The target is the ribosome maturation factor RimM from Thermocrinis, possibly a single domain of it: MMKEHEVDQFVIIGRVKDSFGLKGELKVDAYLPASRWKKIQKVFFKRKNGPYVPFEVEKVRSHNRGSVVLKLKGIDIKEEAEKLVGAYIYLPRGMVPPKGKDEFYFFELEGLQVVTTSGHRLGKVTGVIEGRSYFLLEIDRGRGYIPFVKELVGDVNLEEGIVYVDDRLKELF

The starting binder is a 115-residue nanobody (VHH): QVQLVESGGGLVQAGGSLRLSCAASGFDFRASNPAWYRQAPGKEREWVAAIIAFIDTKKYADSVKGRFTISRDNAKNTVYLQMNSLKPEDTAVYYCYVLSFNTYWGQGTQVTVSA

Co-folded model of the target and the binder:
């Protein structure tokens, strides 16, 4: 029996933004370059308090900068694809090519300074909290929360210890 | 060690029923997506049924819809295929398939449906 994996053993590689078309394809905000995504044959999805559940990848194609269109085996119609919208997509560490600068484990987000794109410091990440629709970055032990979505969270720079976020968030605290 | 062991195959007359079982061991069955495939002599292996656990959906090939039912018992780490109203064209070796951390195939069980 495969042991339950801790969060720090999985790498987030994307998030389902929307369904795409009528035949079960998914529009994915990609946290890996499309060239790496195209080499992935299996991915994992997880619901809050649930296990990592695998899907076989049938096809990946580039879409826009920073996104891919993903077809999973067994997800064949729009209704099925819609049930995956908002989900984060994972690979176990051992299945990922050498970690690049755009890849991170949840535990690596803790302690990062949160800085808006204009340079405003908002605090430190003190945790990653699973919400209903997305993960939340907990700031300064609960002073505030930032949805972990590409619209709000940009570059994660582990060497500098910074996660960059959208300027609209400067009024959050 | 991962194992998938199919059972329940055999000879049955057209219109009859069989229940196939696939007992799984050596991995977390609850985090897996089981399926059944079959292969008739001289033909390519074809998909029959699957459970897509993440979206709580059972899927069937058109040729078996309404006659076959896939199910699972997580306490027993077992997936089943209930096959009703069997036809001679259902004759094949049936294989259990499980997508988990790795992909696993059973050894197969023969189902033969006589006219």

The site spans target strands (including K42, F44 to K46 and V53 to E56), a helix bearing E80, K83 and L84, and loops bearing R47, P51 and K73 to D76. The nanobody, numbered sequentially rather than by an antibody scheme, meets it with all three CDRs. Nothing is measured in a lab: the structures and the effect of each swap are computed predictions. Each variant is made from, and compared with, the working design, meaning the best one up to that point.

A31T, in CDR1, leaves the modelled interface about the same. Threonine rests against target P51 as alanine does, so its added hydroxyl and methyl seem to contribute little. A hydrogen bond also appears between the backbone of binder F101 and target E4, without evident benefit. The working design keeps A31.

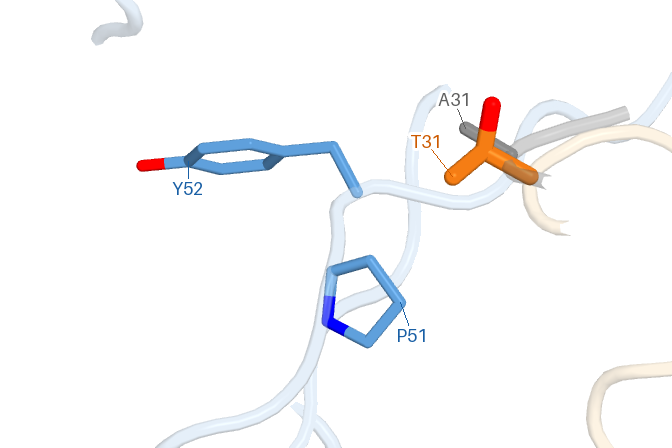
Binder swap A31T beside target P51 and Y52, with the old side chain gray, the new one orange and target residues blue. Throughout, dashed lines are the polar contacts of just the one model drawn; the discussion ignores those that don't recur across predictions.

With T57K, in CDR2, the modelled interface is essentially unchanged. Threonine only grazes target E80 and K83, whereas lysine lies against E80 and forms a salt bridge with it. Binder K59 already pairs with that glutamate, which may leave little for another positive charge to gain. The swap is not kept.

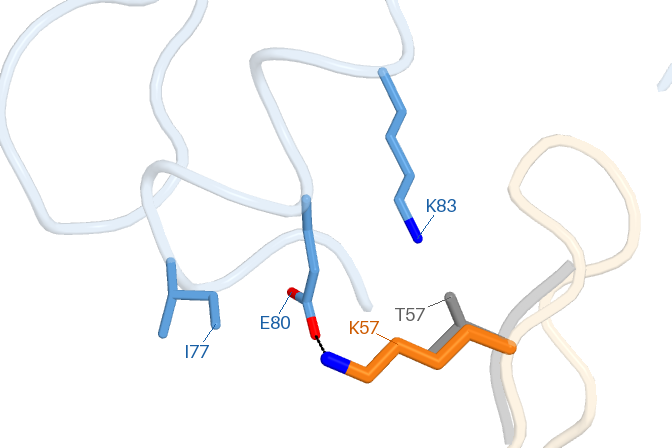
T57K with target I77, E80 and K83.

K59L, also in CDR2, makes the modelled interface deteriorate sharply. The lysine hydrogen-bonds to the backbone of target G74 and forms salt bridges with target D76 and E80. Leucine can do neither, and the variant cannot be placed reliably on the target. Losing this polar network is a likely cause, and K59 stays.

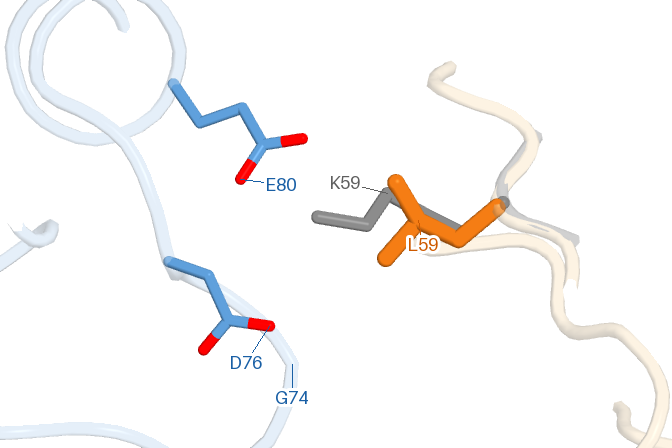
K59L with target G74, D76 and E80.

N33L, in CDR1, has no appreciable effect on the modelled interface. Asparagine's hydrogen bond to the backbone of target P54 is lost, and leucine only brushes target P54 and F55. Meanwhile, binder I52 gains contact with target G74 and I75, and the backbone of binder I55 bonds to target K83. The original bond appears dispensable, but the swap is not adopted.

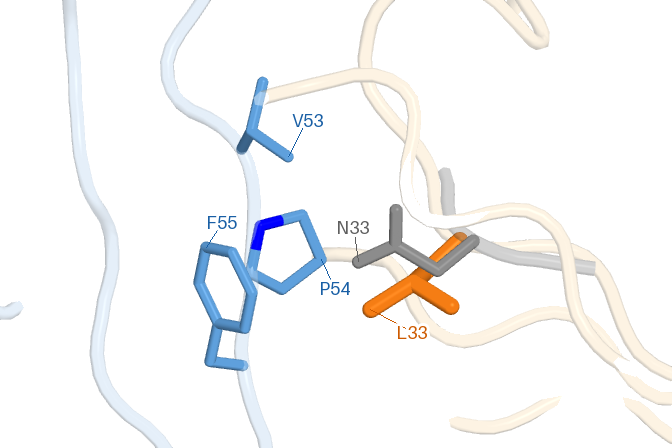
N33L with target V53, P54 and F55.

Under K59N, the modelled interface deteriorates greatly. Asparagine can donate hydrogen bonds, but it is shorter than lysine and uncharged, and no dependable binding arrangement emerges. Polarity alone seems unable to replace the lysine's links to target G74, D76 and E80, so the lysine is retained.

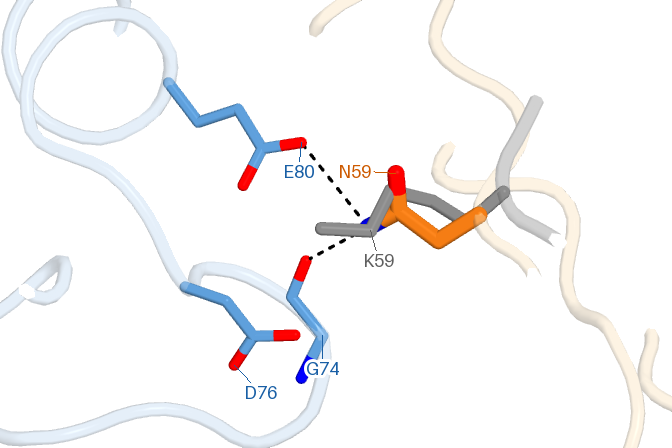
K59N with target G74, D76 and E80.

A31Y leaves the modelled interface much as it is. Despite its large ring, tyrosine contacts only target P51, the same partner as alanine. Together with the threonine result, this suggests an open edge of the interface, where bulk is tolerated but unrewarded. A31 remains.

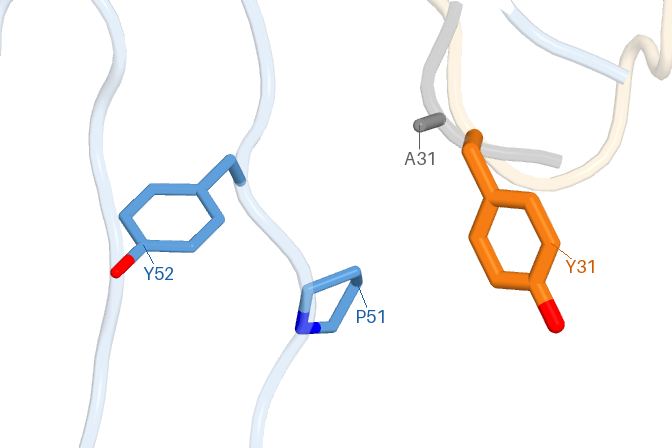
A31Y with target P51 and Y52.

The modelled interface deteriorates with F54H, in CDR2. The phenylalanine nestles among target F45, K46, R47, V53, F55 and L84, and its backbone hydrogen-bonds to R47. With histidine, the binder's position on the target becomes uncertain. A smaller, more polar ring probably suits this largely hydrophobic pocket less well, and the working design keeps F54.

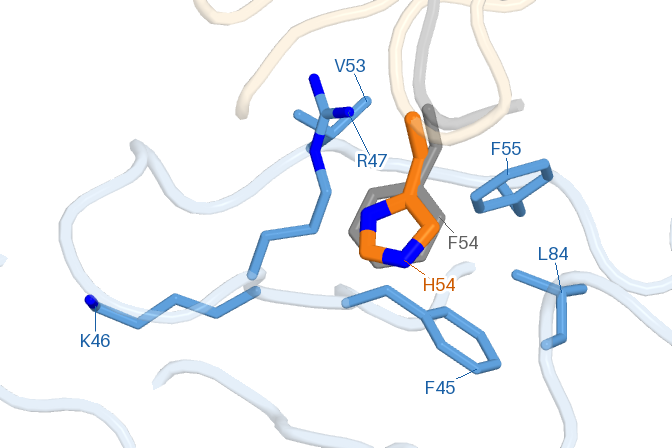
F54H with target F45, K46, R47, V53, F55 and L84.

I55Q, at the next CDR2 position, causes a large deterioration of the modelled interface. Isoleucine lies against target I75 and the helix residues E80, K83 and L84, while the glutamine variant yields no trustworthy placement. The patch likely calls for a nonpolar side chain despite its charged residues, whose carbon stems can also offer hydrophobic surface. I55 stays.

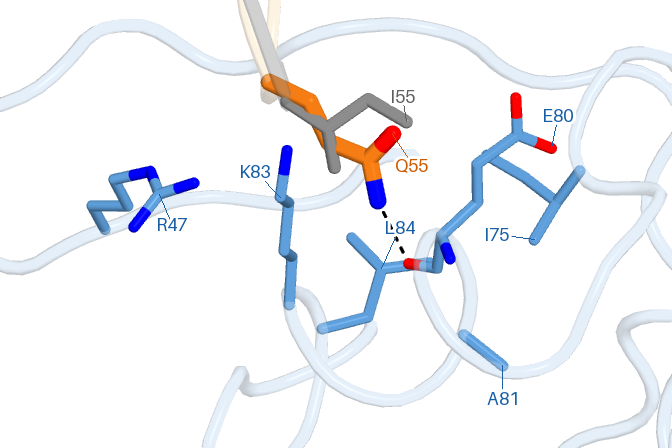
I55Q with target R47, I75, E80, A81, K83 and L84.

With S100A, in CDR3, the modelled interface improves. The serine's backbone hydrogen-bonds to target K42, whereas alanine makes only glancing contact with target K42 and P54. These contacts do not explain the gain, though shedding a hydroxyl with no target partner may help. S100A enters the working design.

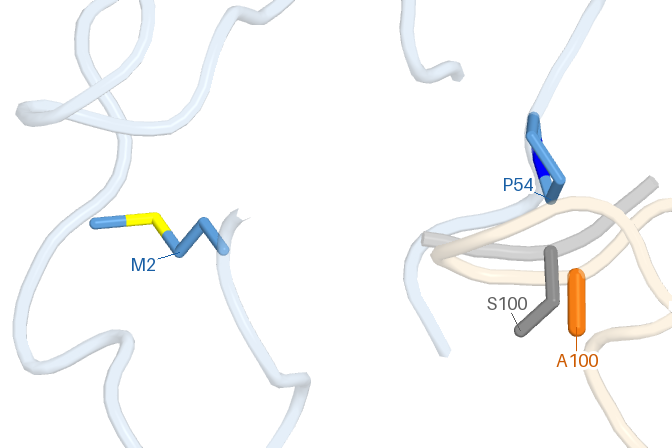
S100A with target M2 and P54.

K59R makes the modelled interface deteriorate severely. Arginine keeps the hydrogen bond to the backbone of target G74 and the salt bridges to D76 and E80. It also leans against D76, and binder I52 gains contact with target G74. The contacts therefore do not account for the loss. Since leucine and asparagine also fare badly, the position may need lysine's particular shape as well as its charge. K59 is kept.

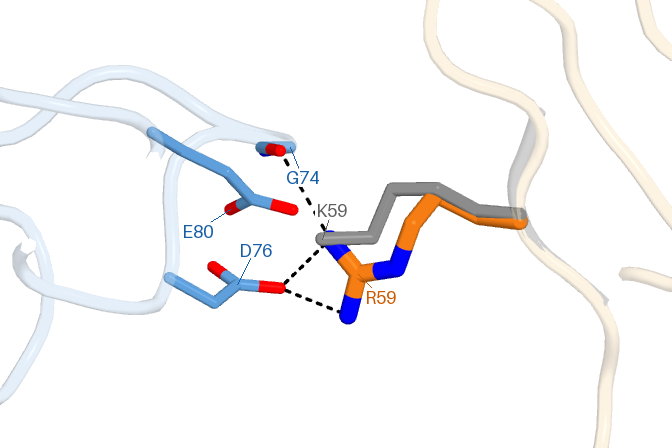
K59R with target G74, D76 and E80.

For D28S, in CDR1, the modelled interface deteriorates. Aspartate sits near the like-charged target E4, and serine removes that apparent repulsion while making no lasting target contact itself. Elsewhere, binder Y104 and the backbone of binder F101 gain hydrogen bonds to E4, and binder K59 settles against target G74, but F101 loses contact with target K3. These shifts offer no clear reason for the decline, and D28 stays.

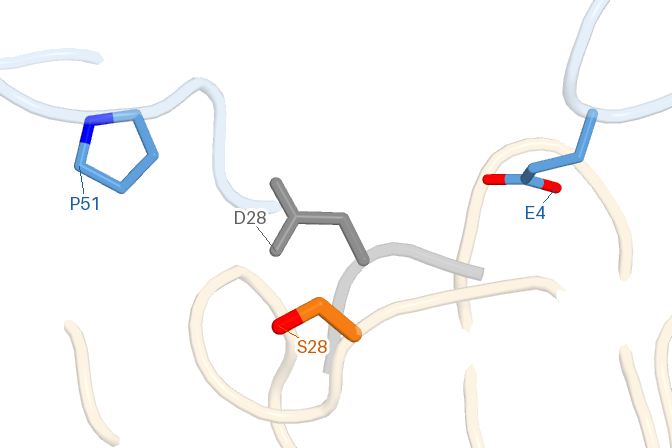
D28S with target E4 and P51.

F54V also makes the modelled interface deteriorate. Valine still touches target F45, V53 and F55, but loses phenylalanine's contacts with K46, R47 and L84, along with the backbone bond to R47. Binder L99 loses target F55, and binder N102 loses target M1. New contacts, including a salt bridge from binder D56 to target R47, do not compensate. Valine probably underfills the pocket, and the swap is dropped.

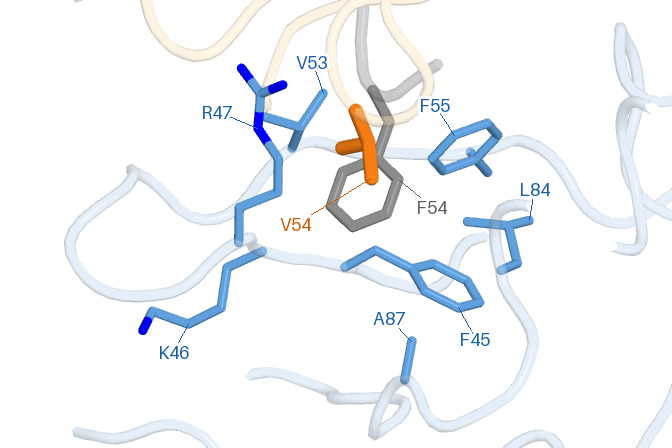
F54V with target F45, K46, R47, V53, F55, L84 and A87.

The modelled interface deteriorates when N102S is made in CDR3. Asparagine rests on target M1 and hydrogen-bonds to the backbone of M2, while the shorter serine merely skims target K42. Neighbouring binder F101 also loses contact with target M2 and E4. The amide may help hold the target's N-terminal segment against CDR3, and N102 is retained.

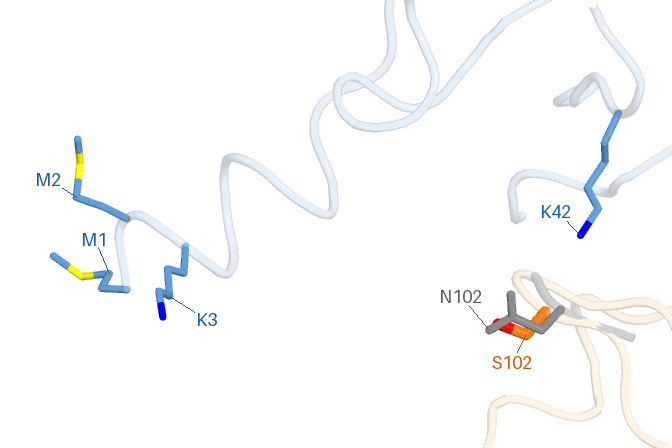
N102S with target M1, M2, K3 and K42.

With F54I, the modelled interface deteriorates steeply. Isoleucine preserves most of phenylalanine's contacts, including the backbone bond to target R47, but does not reach target L84. Binder D56 gains a salt bridge to R47, and binder T57 a hydrogen bond to target K83. The contacts do not explain why it fares worse than valine. Taken together, the swaps here suggest that the pocket prefers a large, flat, nonpolar ring, and F54 stays.

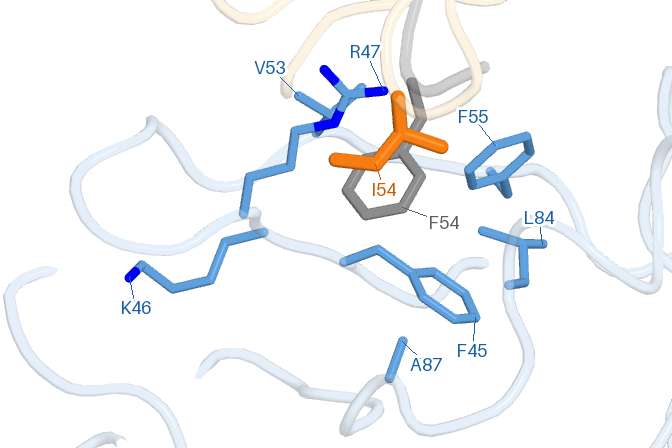
F54I with target F45, K46, R47, V53, F55, L84 and A87.

D28G leads the modelled interface to deteriorate. Like serine, glycine removes the negative charge near target E4 and has no persistent target contact, while binder F54 gains contact with target A87. Because both replacements lose ground, the aspartate may help shape CDR1, although the contacts cannot show this. D28 remains.

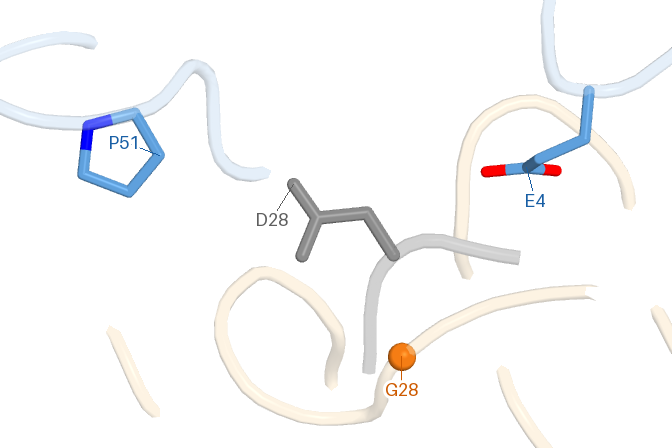
D28G with target E4 and P51.

N33S improves the modelled interface. Serine gives up asparagine's hydrogen bond to the backbone of target P54 and stays largely clear of the target. At the same time, binder F54 extends its contacts to target A87, and binder K59 lies against target G74. Since the bulkier leucine brings no gain, a small side chain may let CDR2 seat more closely, though both new contacts also occur in variants that fare worse. N33S joins S100A in the working design.

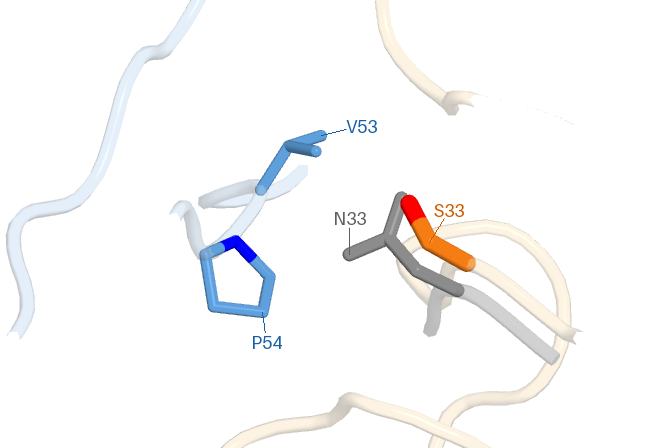
N33S with target V53 and P54.

F27W, in CDR1, produces a large deterioration of the modelled interface. Neither ring stays in contact with the target, so the effect is probably indirect. Binder K59 no longer lies against target G74, while binder Y37 gains a hydrogen bond to target K73 and binder L99 meets target K42. The larger ring may disturb the loop and shift the binder. F27 is kept.

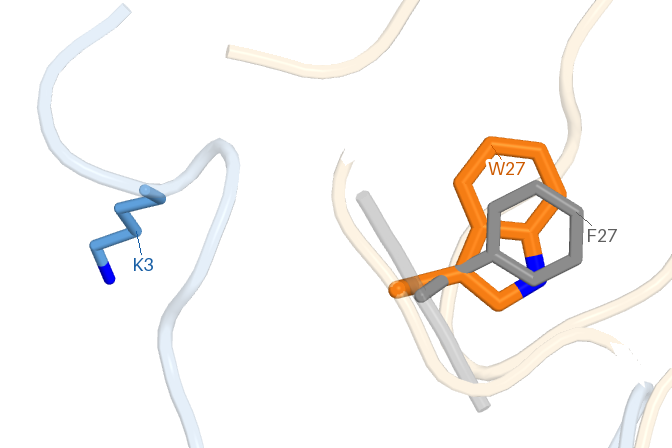
F27W with target K3.

The modelled interface deteriorates with G26E, the adjacent CDR1 swap. Neither residue engages the target consistently, and a new hydrogen bond from binder Y104 to target E4 does not explain the loss. Glycine allows backbone angles that are unfavorable for glutamate, which may matter at the start of this loop. The working design keeps G26.

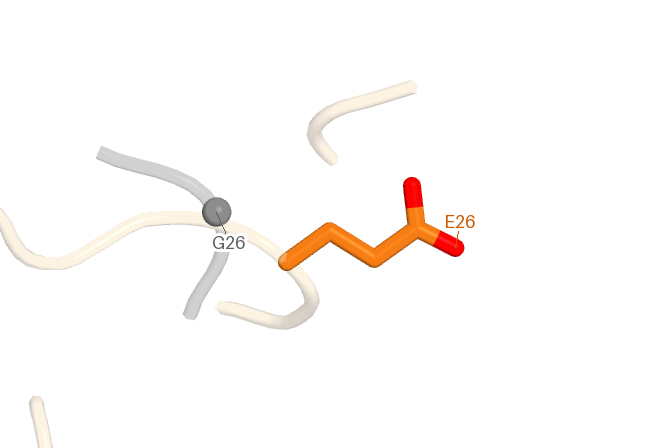
G26E, with no target residue close enough to be drawn.

The best design overall carries S100A and N33S. Its modelled interface is greatly improved over the start and is predicted with confidence: QVQLVESGGGLVQAGGSLRLSCAASGFDFRASSPAWYRQAPGKEREWVAAIIAFIDTKKYADSVKGRFTISRDNAKNTVYLQMNSLKPEDTAVYYCYVLAFNTYWGQGTQVTVSA

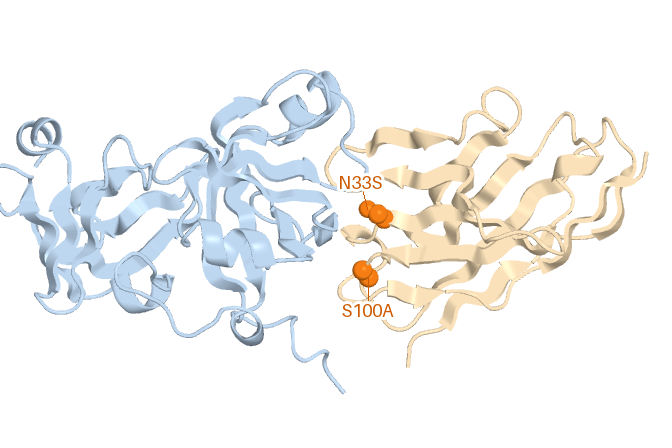
The whole final complex, with the target pale blue, the binder pale orange and the side chains that differ from the start as orange spheres.

Against this target, the predictions favor an interface built around CDR2. Binder position 54 does best with phenylalanine, in the pocket lined by target F45, K46, R47, V53, F55, L84 and A87. Position 55 favors nonpolar isoleucine against target I75 and the helix, and position 59 favors lysine beside target G74, D76 and E80. In CDR3, binder L99 covers target P54 to E56, and binder F101 lies against target F10, F44 and P92 while its backbone bonds to K42, though neither is tested by a swap. Asparagine is preferred to serine at binder position 102.

Small side chains are favored at binder positions 33 (serine) and 100 (alanine), while added bulk at 31 or positive charge at 57 brings no predicted gain. The predictions argue against histidine or branched aliphatic residues at 54, glutamine at 55, and even the conservative arginine at 59. They also favor leaving binder G26, F27 and D28 alone, despite how little these residues touch the target.